# Fitting a minibinder to a DUF952 protein

How does a small protein grip a surface rich in arginine and histidine? Such polar side chains are comfortable in water, so a binder that covers them must offer hydrogen bonds, opposite charges or close packing in return. That is the problem at this site on a DUF952 domain-containing protein from Alphaproteobacteria.

Target sequence: MRTIYKICDAAAWRDAERAAVYRGSADDARDGFIHFSTAPQLAGTLARHYAGKADLKLIAVDAAALGDRLRWEPSRGGELFPHLYGELPISAVTGVHDLATRPDGSHLVPELAP

Starting minibinder, 77 residues: QPPLPPPIVLIAVDEDGNEQVYPFYWPIVRRFLRRVLRRKFPRLYRRLRRGRVRITEEERRAIMEEVDRFYDERGYP

The structures and binding effects described here all come from prediction, and none has been measured. Each round makes one or two swaps in the reference, meaning the best design so far.

## Helix 3 and the tail

Round 1. In the binder's third helix, Tyr71 lies against target Pro74 and Ser75 and hydrogen-bonds to the Pro74 backbone. What happens on changing tyrosine 71 to phenylalanine?

Result: The variant outperforms the start in silico and becomes the reference. Phe71 rests on target Ser75 and Arg76. Binder Trp26 gains contact with target His83, while binder Tyr76 leaves target His35. The hydrogen bond at position 71 appears dispensable.

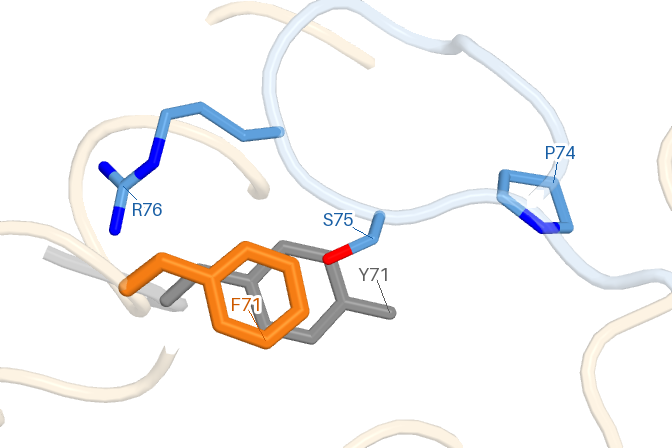
Tyrosine 71 to phenylalanine, with the old side chain gray, the new one orange, and target Pro74, Ser75 and Arg76 blue. In every panel, a dashed line is a polar contact in that particular model; the description keeps to bonds found in a majority of the models.

Round 2. Binder Asp72 forms a salt bridge with target Arg76, and Gly75 in the binder's tail grazes target His49. What about aspartate 72 to valine with glycine 75 to threonine?

Result: The pair ties in silico, so the reference stays. Val72 only brushes target Arg48, and Thr75 remains at the edge of target His49. The lost salt bridge may be worth little, or other changes may offset it.

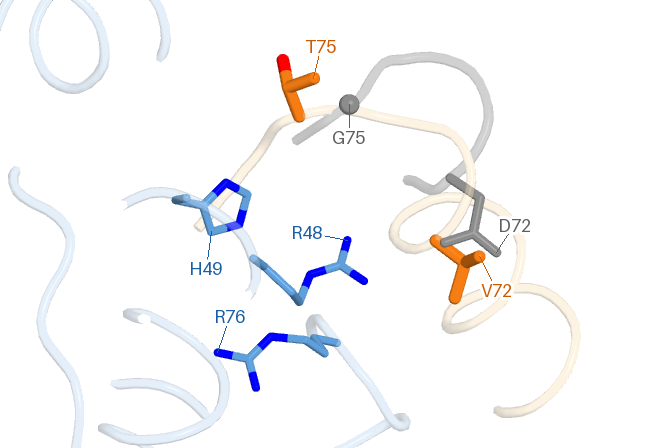
Aspartate 72 to valine and glycine 75 to threonine, near target Arg48, His49 and Arg76.

Round 3. Pro23, in binder strand 2, skims target Trp72, Glu73 and Pro74. The binder's terminal Pro77 touches target His35 and His49, with a backbone hydrogen bond to Ser75. How do proline 23 to glutamate and proline 77 to glutamine fare?

Result: Together they outperform the reference in silico, and both are kept. Glu23 forms a salt bridge with target Arg71, and Gln77 hydrogen-bonds to target His35 while touching both histidines. These polar pairings plausibly outweigh the loss of binder Asp72's bridge to target Arg76, though neither swap can take the credit alone.

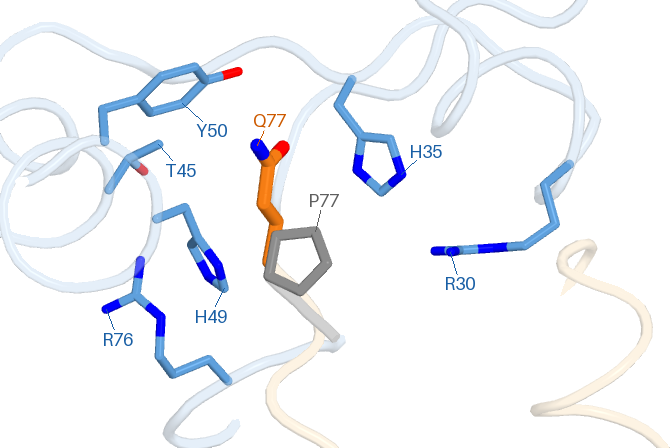
Proline 77 to glutamine, among target residues including His35, His49 and Tyr50.

## The aromatic end of strand 2

Round 4. Binder Phe24 sits on target Pro74. Its loop neighbor Tyr25 lies against target Arg71, Glu73 and Tyr85, hydrogen-bonding to Arg71 and, through its backbone, to Glu73. What follows from phenylalanine 24 to glycine plus tyrosine 25 to phenylalanine?

Result: This design underperforms badly in silico and cannot be placed reliably on the target. Losing a ring and a hydroxyl while making the strand more flexible may unsettle the whole segment.

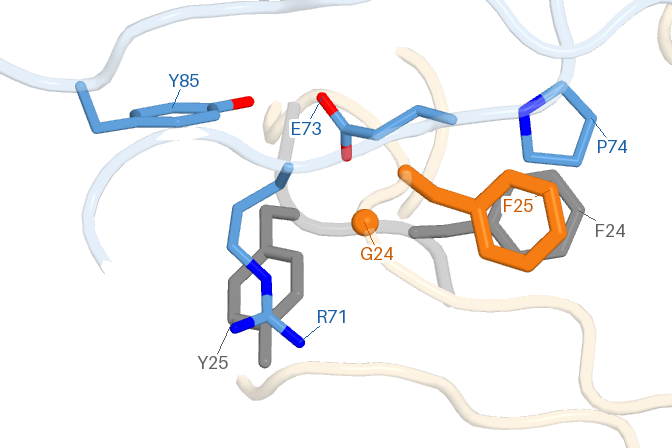
Phenylalanine 24 to glycine and tyrosine 25 to phenylalanine, laid onto the earlier pose beside target Arg71, Glu73, Pro74 and Tyr85.

Round 5. Starting from those same contacts, what if the swaps are phenylalanine 24 to tyrosine and tyrosine 25 to glycine?

Result: In silico, the variant underperforms by a wide margin. Tyr24 still meets target Pro74, but Gly25 keeps only the backbone bond to target Glu73, and binder Glu23 loses its salt bridge. The missing ring at 25 is a likely culprit.

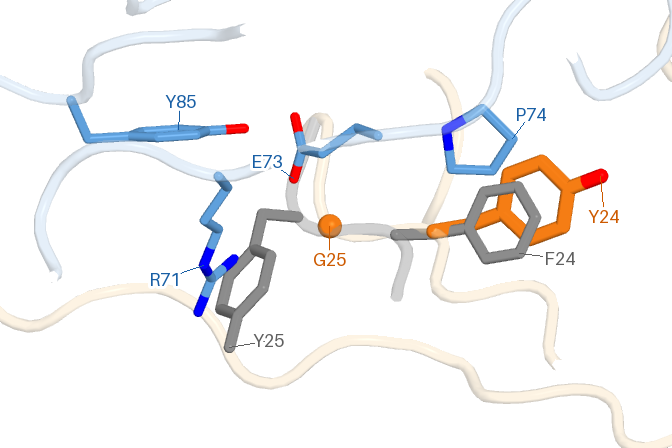
Phenylalanine 24 to tyrosine and tyrosine 25 to glycine, with target Arg71, Glu73, Pro74 and Tyr85.

Round 6. What does phenylalanine 24 to tyrosine do alone, adding a hydroxyl to the ring that covers target Pro74?

Result: It underperforms in silico. The contacts are unchanged and do not explain why. Still, the drop is smaller than in round 5, suggesting that removing Tyr25 does additional harm there.

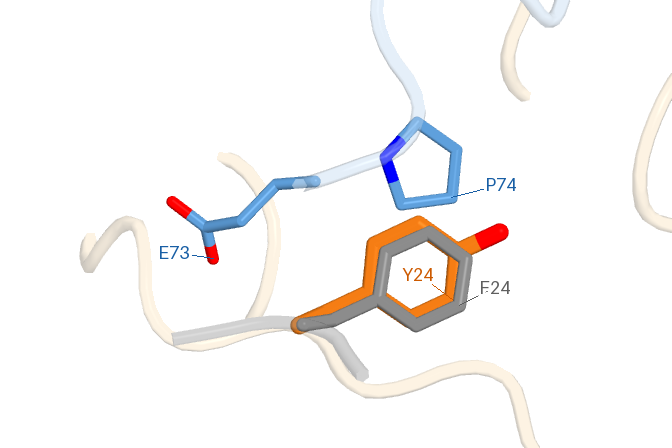
Phenylalanine 24 to tyrosine, beside target Glu73 and Pro74.

## Packing along the target's strands

Round 7. Binder Phe71 leans on target Ser75 and Arg76. How does the design respond to changing phenylalanine 71 to leucine?

Result: Leucine far outperforms phenylalanine in silico, giving a new reference. Leu71 touches only target Ser75, but binder Asp72 now bridges to target Arg48, and binder Tyr76 settles against target Arg30 and Asp31. Binder Gln77 gives up its hydrogen bond to target His35. A smaller, helix-friendly side chain may let the helix and tail seat better.

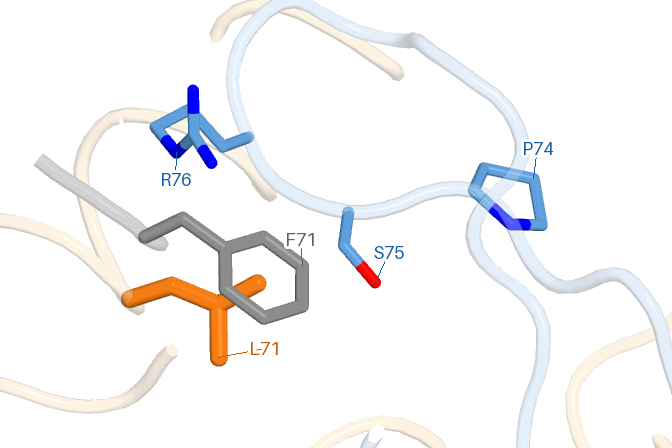
Phenylalanine 71 to leucine, with target Pro74, Ser75 and Arg76.

Round 8. Leu4, in the binder's opening loop, contacts target Arg69 and Tyr85, while binder Tyr25 spans target Arg71, Glu73 and Tyr85. What comes of leucine 4 to glutamate with tyrosine 25 to methionine?

Result: The combination underperforms in silico. Met25 preserves the packing and backbone bond but lacks the hydrogen bond to target Arg71. Glu4 finds no lasting partner, and binder Gln1 and Pro2 lose their hydrogen bonds to target Arg69. Either swap could be responsible.

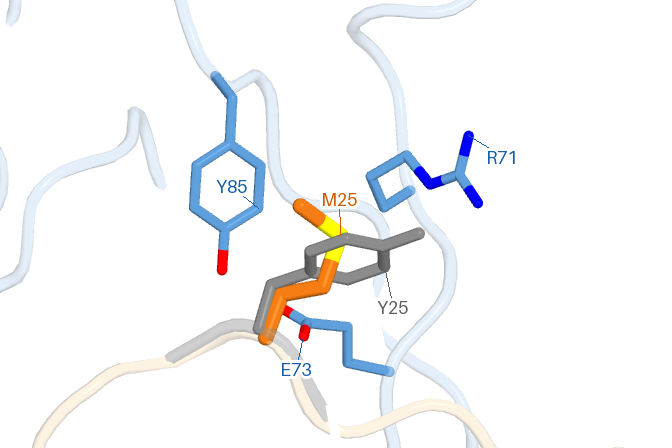
Tyrosine 25 to methionine, against target Arg71, Glu73 and Tyr85.

## The two ends of the chain

Round 9. Binder Tyr76 touches target Arg30 and Asp31 and makes a backbone hydrogen bond to target His49. Does changing tyrosine 76 to phenylalanine matter?

Result: The two are about level in silico, and tyrosine stays. Phe76 retains the packing without the backbone bond, so the hydroxyl seems to contribute little.

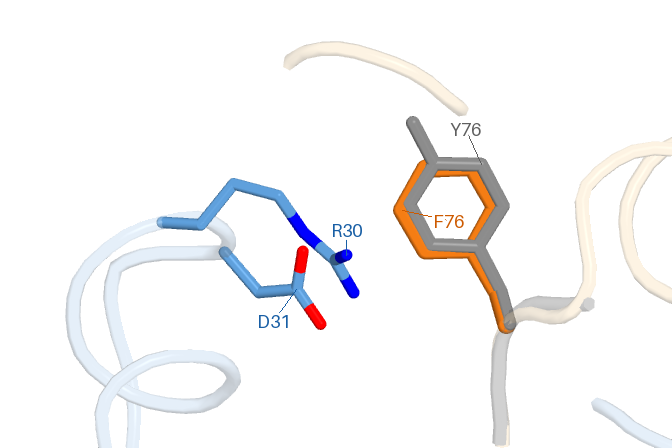
Tyrosine 76 to phenylalanine, beside target Arg30 and Asp31.

Round 10. Binder Pro2 hydrogen-bonds through its backbone to target Arg69. What is the effect of proline 2 to isoleucine?

Result: Little changes in silico, and the reference stands. Ile2 makes the same bond, which presumably needs no particular side chain.

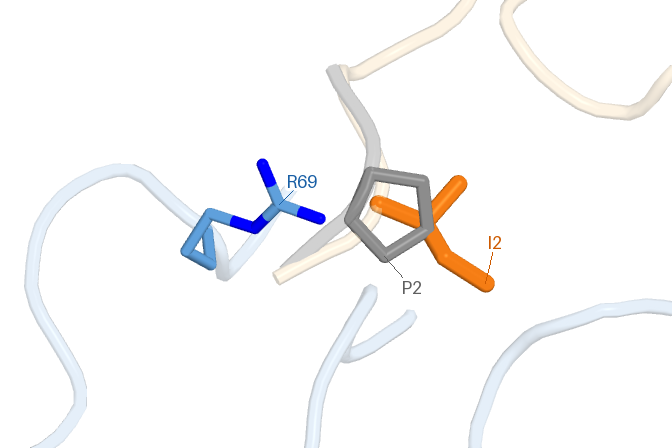
Proline 2 to isoleucine, near target Arg69.

Round 11. Binder Gln1 both touches and hydrogen-bonds to target Arg69. How about glutamine 1 to phenylalanine?

Result: It roughly matches the reference in silico and is not kept. Phe1 lies on target Gly86 and Glu87 instead, perhaps trading one modest peripheral contact for another.

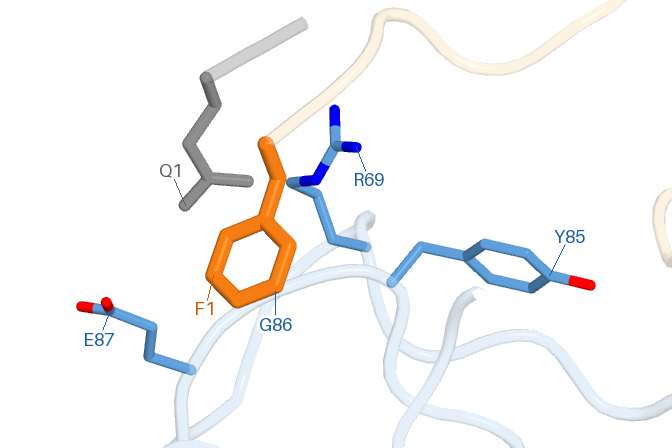
Glutamine 1 to phenylalanine, with target Arg69, Tyr85, Gly86 and Glu87.

## The target's glycine turn and histidine patch

Round 12. Asp68, on binder helix 3, rests against target Arg76 and hydrogen-bonds to the backbone of target Gly77. What if it is lengthened, aspartate 68 to glutamate?

Result: The longer acid underperforms in silico. Glu68 keeps the hydrogen bond but shifts its packing from target Arg76 to Gly77. With charge unchanged, the extra reach may fit this turn less well.

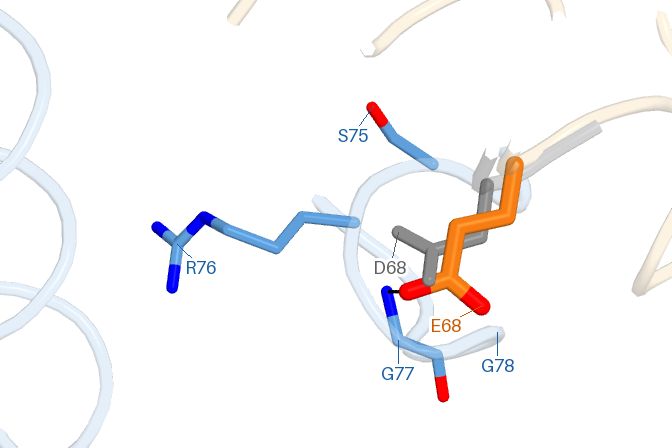
Aspartate 68 to glutamate, alongside target Ser75, Arg76, Gly77 and Gly78.

Round 13. Binder loop residue Trp26 nestles among target Asp31, Phe33, His35 and His83, with backbone bonds to Glu73 and Tyr85. Binder Tyr76 meets target Arg30, Asp31 and His49. Where do tryptophan 26 to alanine and tyrosine 76 to glutamate lead?

Result: The pair underperforms heavily in silico, with no trustworthy bound arrangement. Alanine cannot fill the space of a tryptophan, a plausible cause, but the simultaneous swap at 76 prevents firm blame.

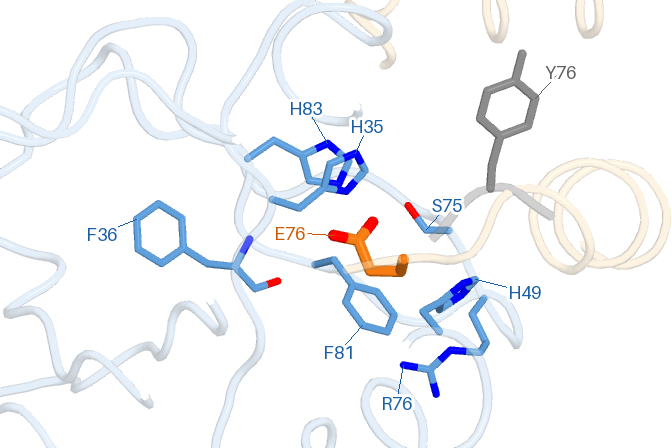
Tyrosine 76 to glutamate, laid onto the earlier pose near target His35, His49, Arg76 and His83.

Round 14. Binder Asp68 again starts against target Arg76, bonded to the Gly77 backbone. How does aspartate 68 to leucine compare?

Result: Leucine greatly underperforms aspartate in silico. It touches target Ser75 and Gly78, but its side chain cannot hydrogen-bond. Together with round 12, this suggests the turn favors a partner that is both polar and short.

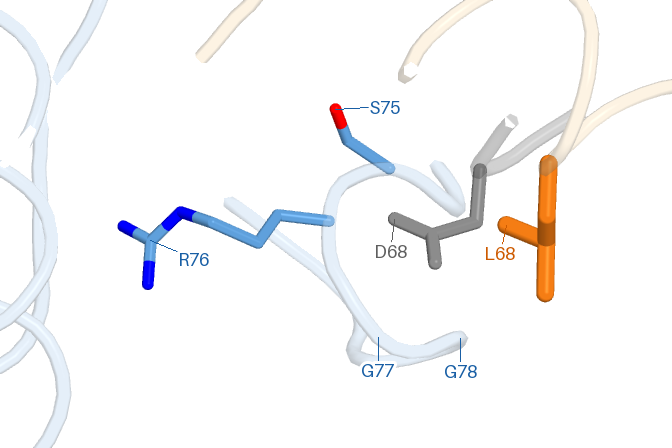
Aspartate 68 to leucine, alongside target Ser75, Arg76, Gly77 and Gly78.

Round 15. Binder Tyr76 lies on target Arg30 and Asp31, while binder Gln77 touches target His35 and His49 and hydrogen-bonds to Tyr50. What happens with tyrosine 76 to aspartate and glutamine 77 to lysine?

Result: The charged tail underperforms in silico despite its new contacts. Asp76 hydrogen-bonds to target His35, Ser75 and His83, and Lys77 bridges to target Asp27 but sits near the positive Arg30. That repulsion, or the cost of stripping water from charges, may outweigh the gains.

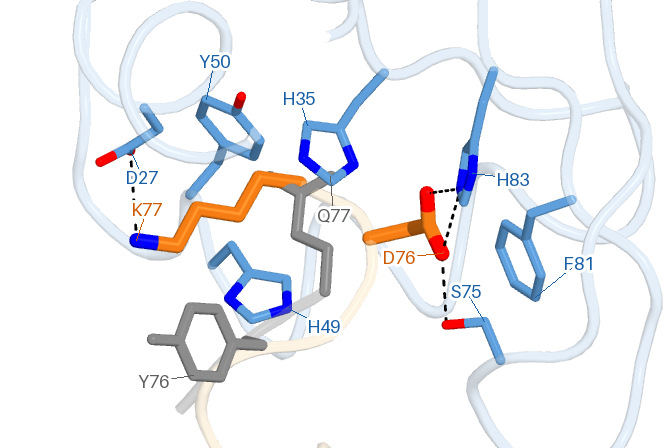
Tyrosine 76 to aspartate and glutamine 77 to lysine, with the old binder laid onto the new pose near target Asp27, His35, Ser75 and His83.

## Around the central strand and out to the rim

Round 16. Binder Tyr25 covers target Arg71, Glu73 and Tyr85, and Met64 on binder helix 3 touches target Pro74. What do tyrosine 25 to aspartate and methionine 64 to glutamine do?

Result: They underperform severely in silico, leaving no dependable model of the complex. Both swaps remove nonpolar surface, and Asp25 might also repel target Glu73, but their effects cannot be separated.

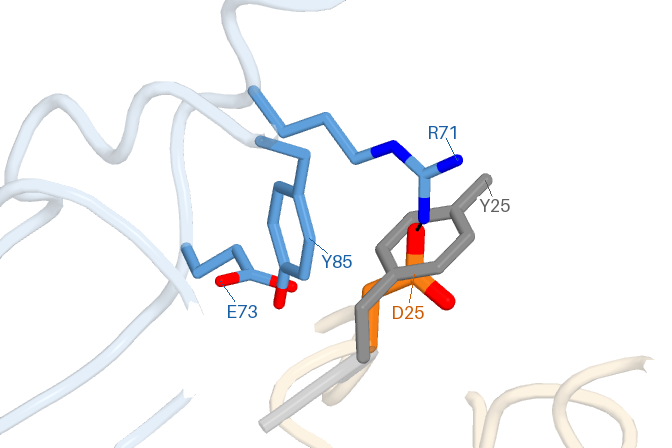
Tyrosine 25 to aspartate, with target Arg71, Glu73 and Tyr85.

Round 17. Binder Pro2 offers its backbone to target Arg69. Does proline 2 to arginine alter the picture?

Result: It is a draw in silico, so proline remains. The backbone bond persists, as with isoleucine, again suggesting that the side chain matters little.

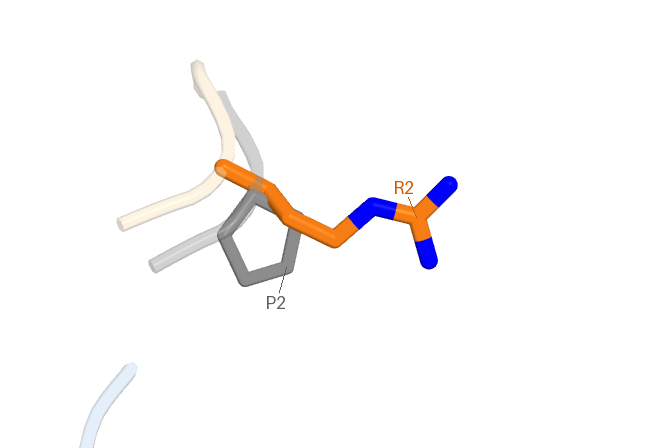
Proline 2 to arginine, with no target residue close enough to be drawn.

Round 18. Binder Leu71 sits against target Ser75. What happens when the original residue returns, leucine 71 to tyrosine?

Result: Tyrosine underperforms in silico, even though it adds a hydrogen bond to target Ser75. Binder Trp26 loses contact with target His35 and His83, and binder Tyr76 with target Asp31. The bulkier ring may disturb packing elsewhere, consistent with rounds 1 and 7.

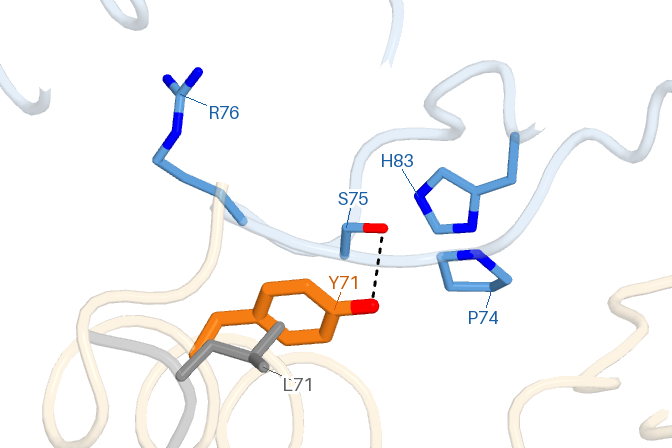
Leucine 71 to tyrosine, with target Pro74, Ser75, Arg76 and His83.

Round 19. Binder Gln77 contacts target His35 and His49 and hydrogen-bonds to Tyr50. What about reverting glutamine 77 to proline?

Result: The reversion underperforms in silico. Pro77 still touches both histidines but loses the bond to target Tyr50. This single swap supports a contribution from glutamine, probably through its amide.

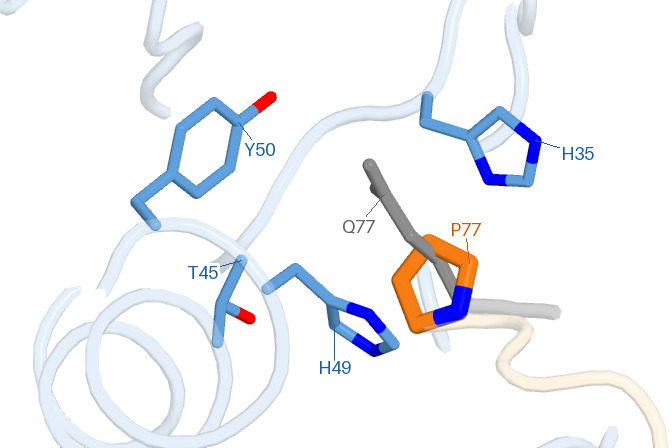
Glutamine 77 to proline, among target His35, Thr45, His49 and Tyr50.

## What this target wants from a binder

The best design is the reference from round 7, carrying proline 23 to glutamate, tyrosine 71 to leucine and proline 77 to glutamine. It far outperforms the start in silico, and its interface is predicted with confidence.

Final sequence: QPPLPPPIVLIAVDEDGNEQVYEFYWPIVRRFLRRVLRRKFPRLYRRLRRGRVRITEEERRAIMEEVDRFLDERGYQ

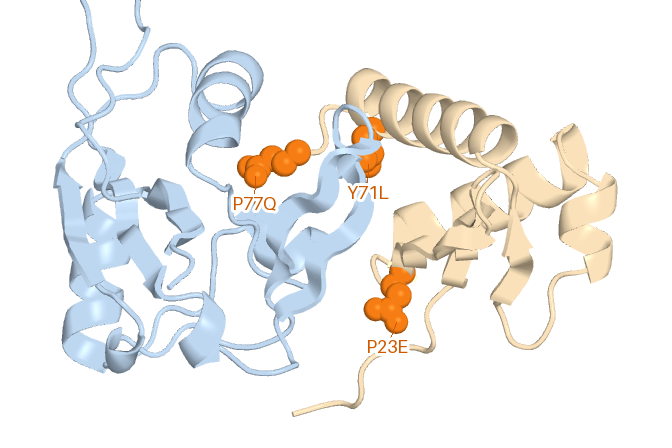
The final complex, with the target pale blue, the binder pale orange and the side chains that differ from the start as orange spheres.

The predictions favor an aromatic core on the binder: Phe24 on target Pro74, Tyr25 across target Arg71, Glu73 and Tyr85, and Trp26 against target Phe33, His35 and His83. The evidence for Tyr25 and Trp26 comes from paired swaps, as does that for binder Glu23, the acid facing target Arg71.

On helix 3, they favor a short acid at 68 to meet the target backbone and a compact leucine at 71. In the tail, either tyrosine or phenylalanine serves at 76, and glutamine is preferred to proline at 77. Binder positions 1 and 2 tolerate the swaps tried.

The predictions argue against stripping rings from the core, adding a hydroxyl at 24, making 68 longer or greasy, putting a ring at 71, or placing aspartate and lysine together in the tail. An extra hydrogen bond is no guarantee of better predicted binding here, particularly when the surrounding packing shifts to accommodate it.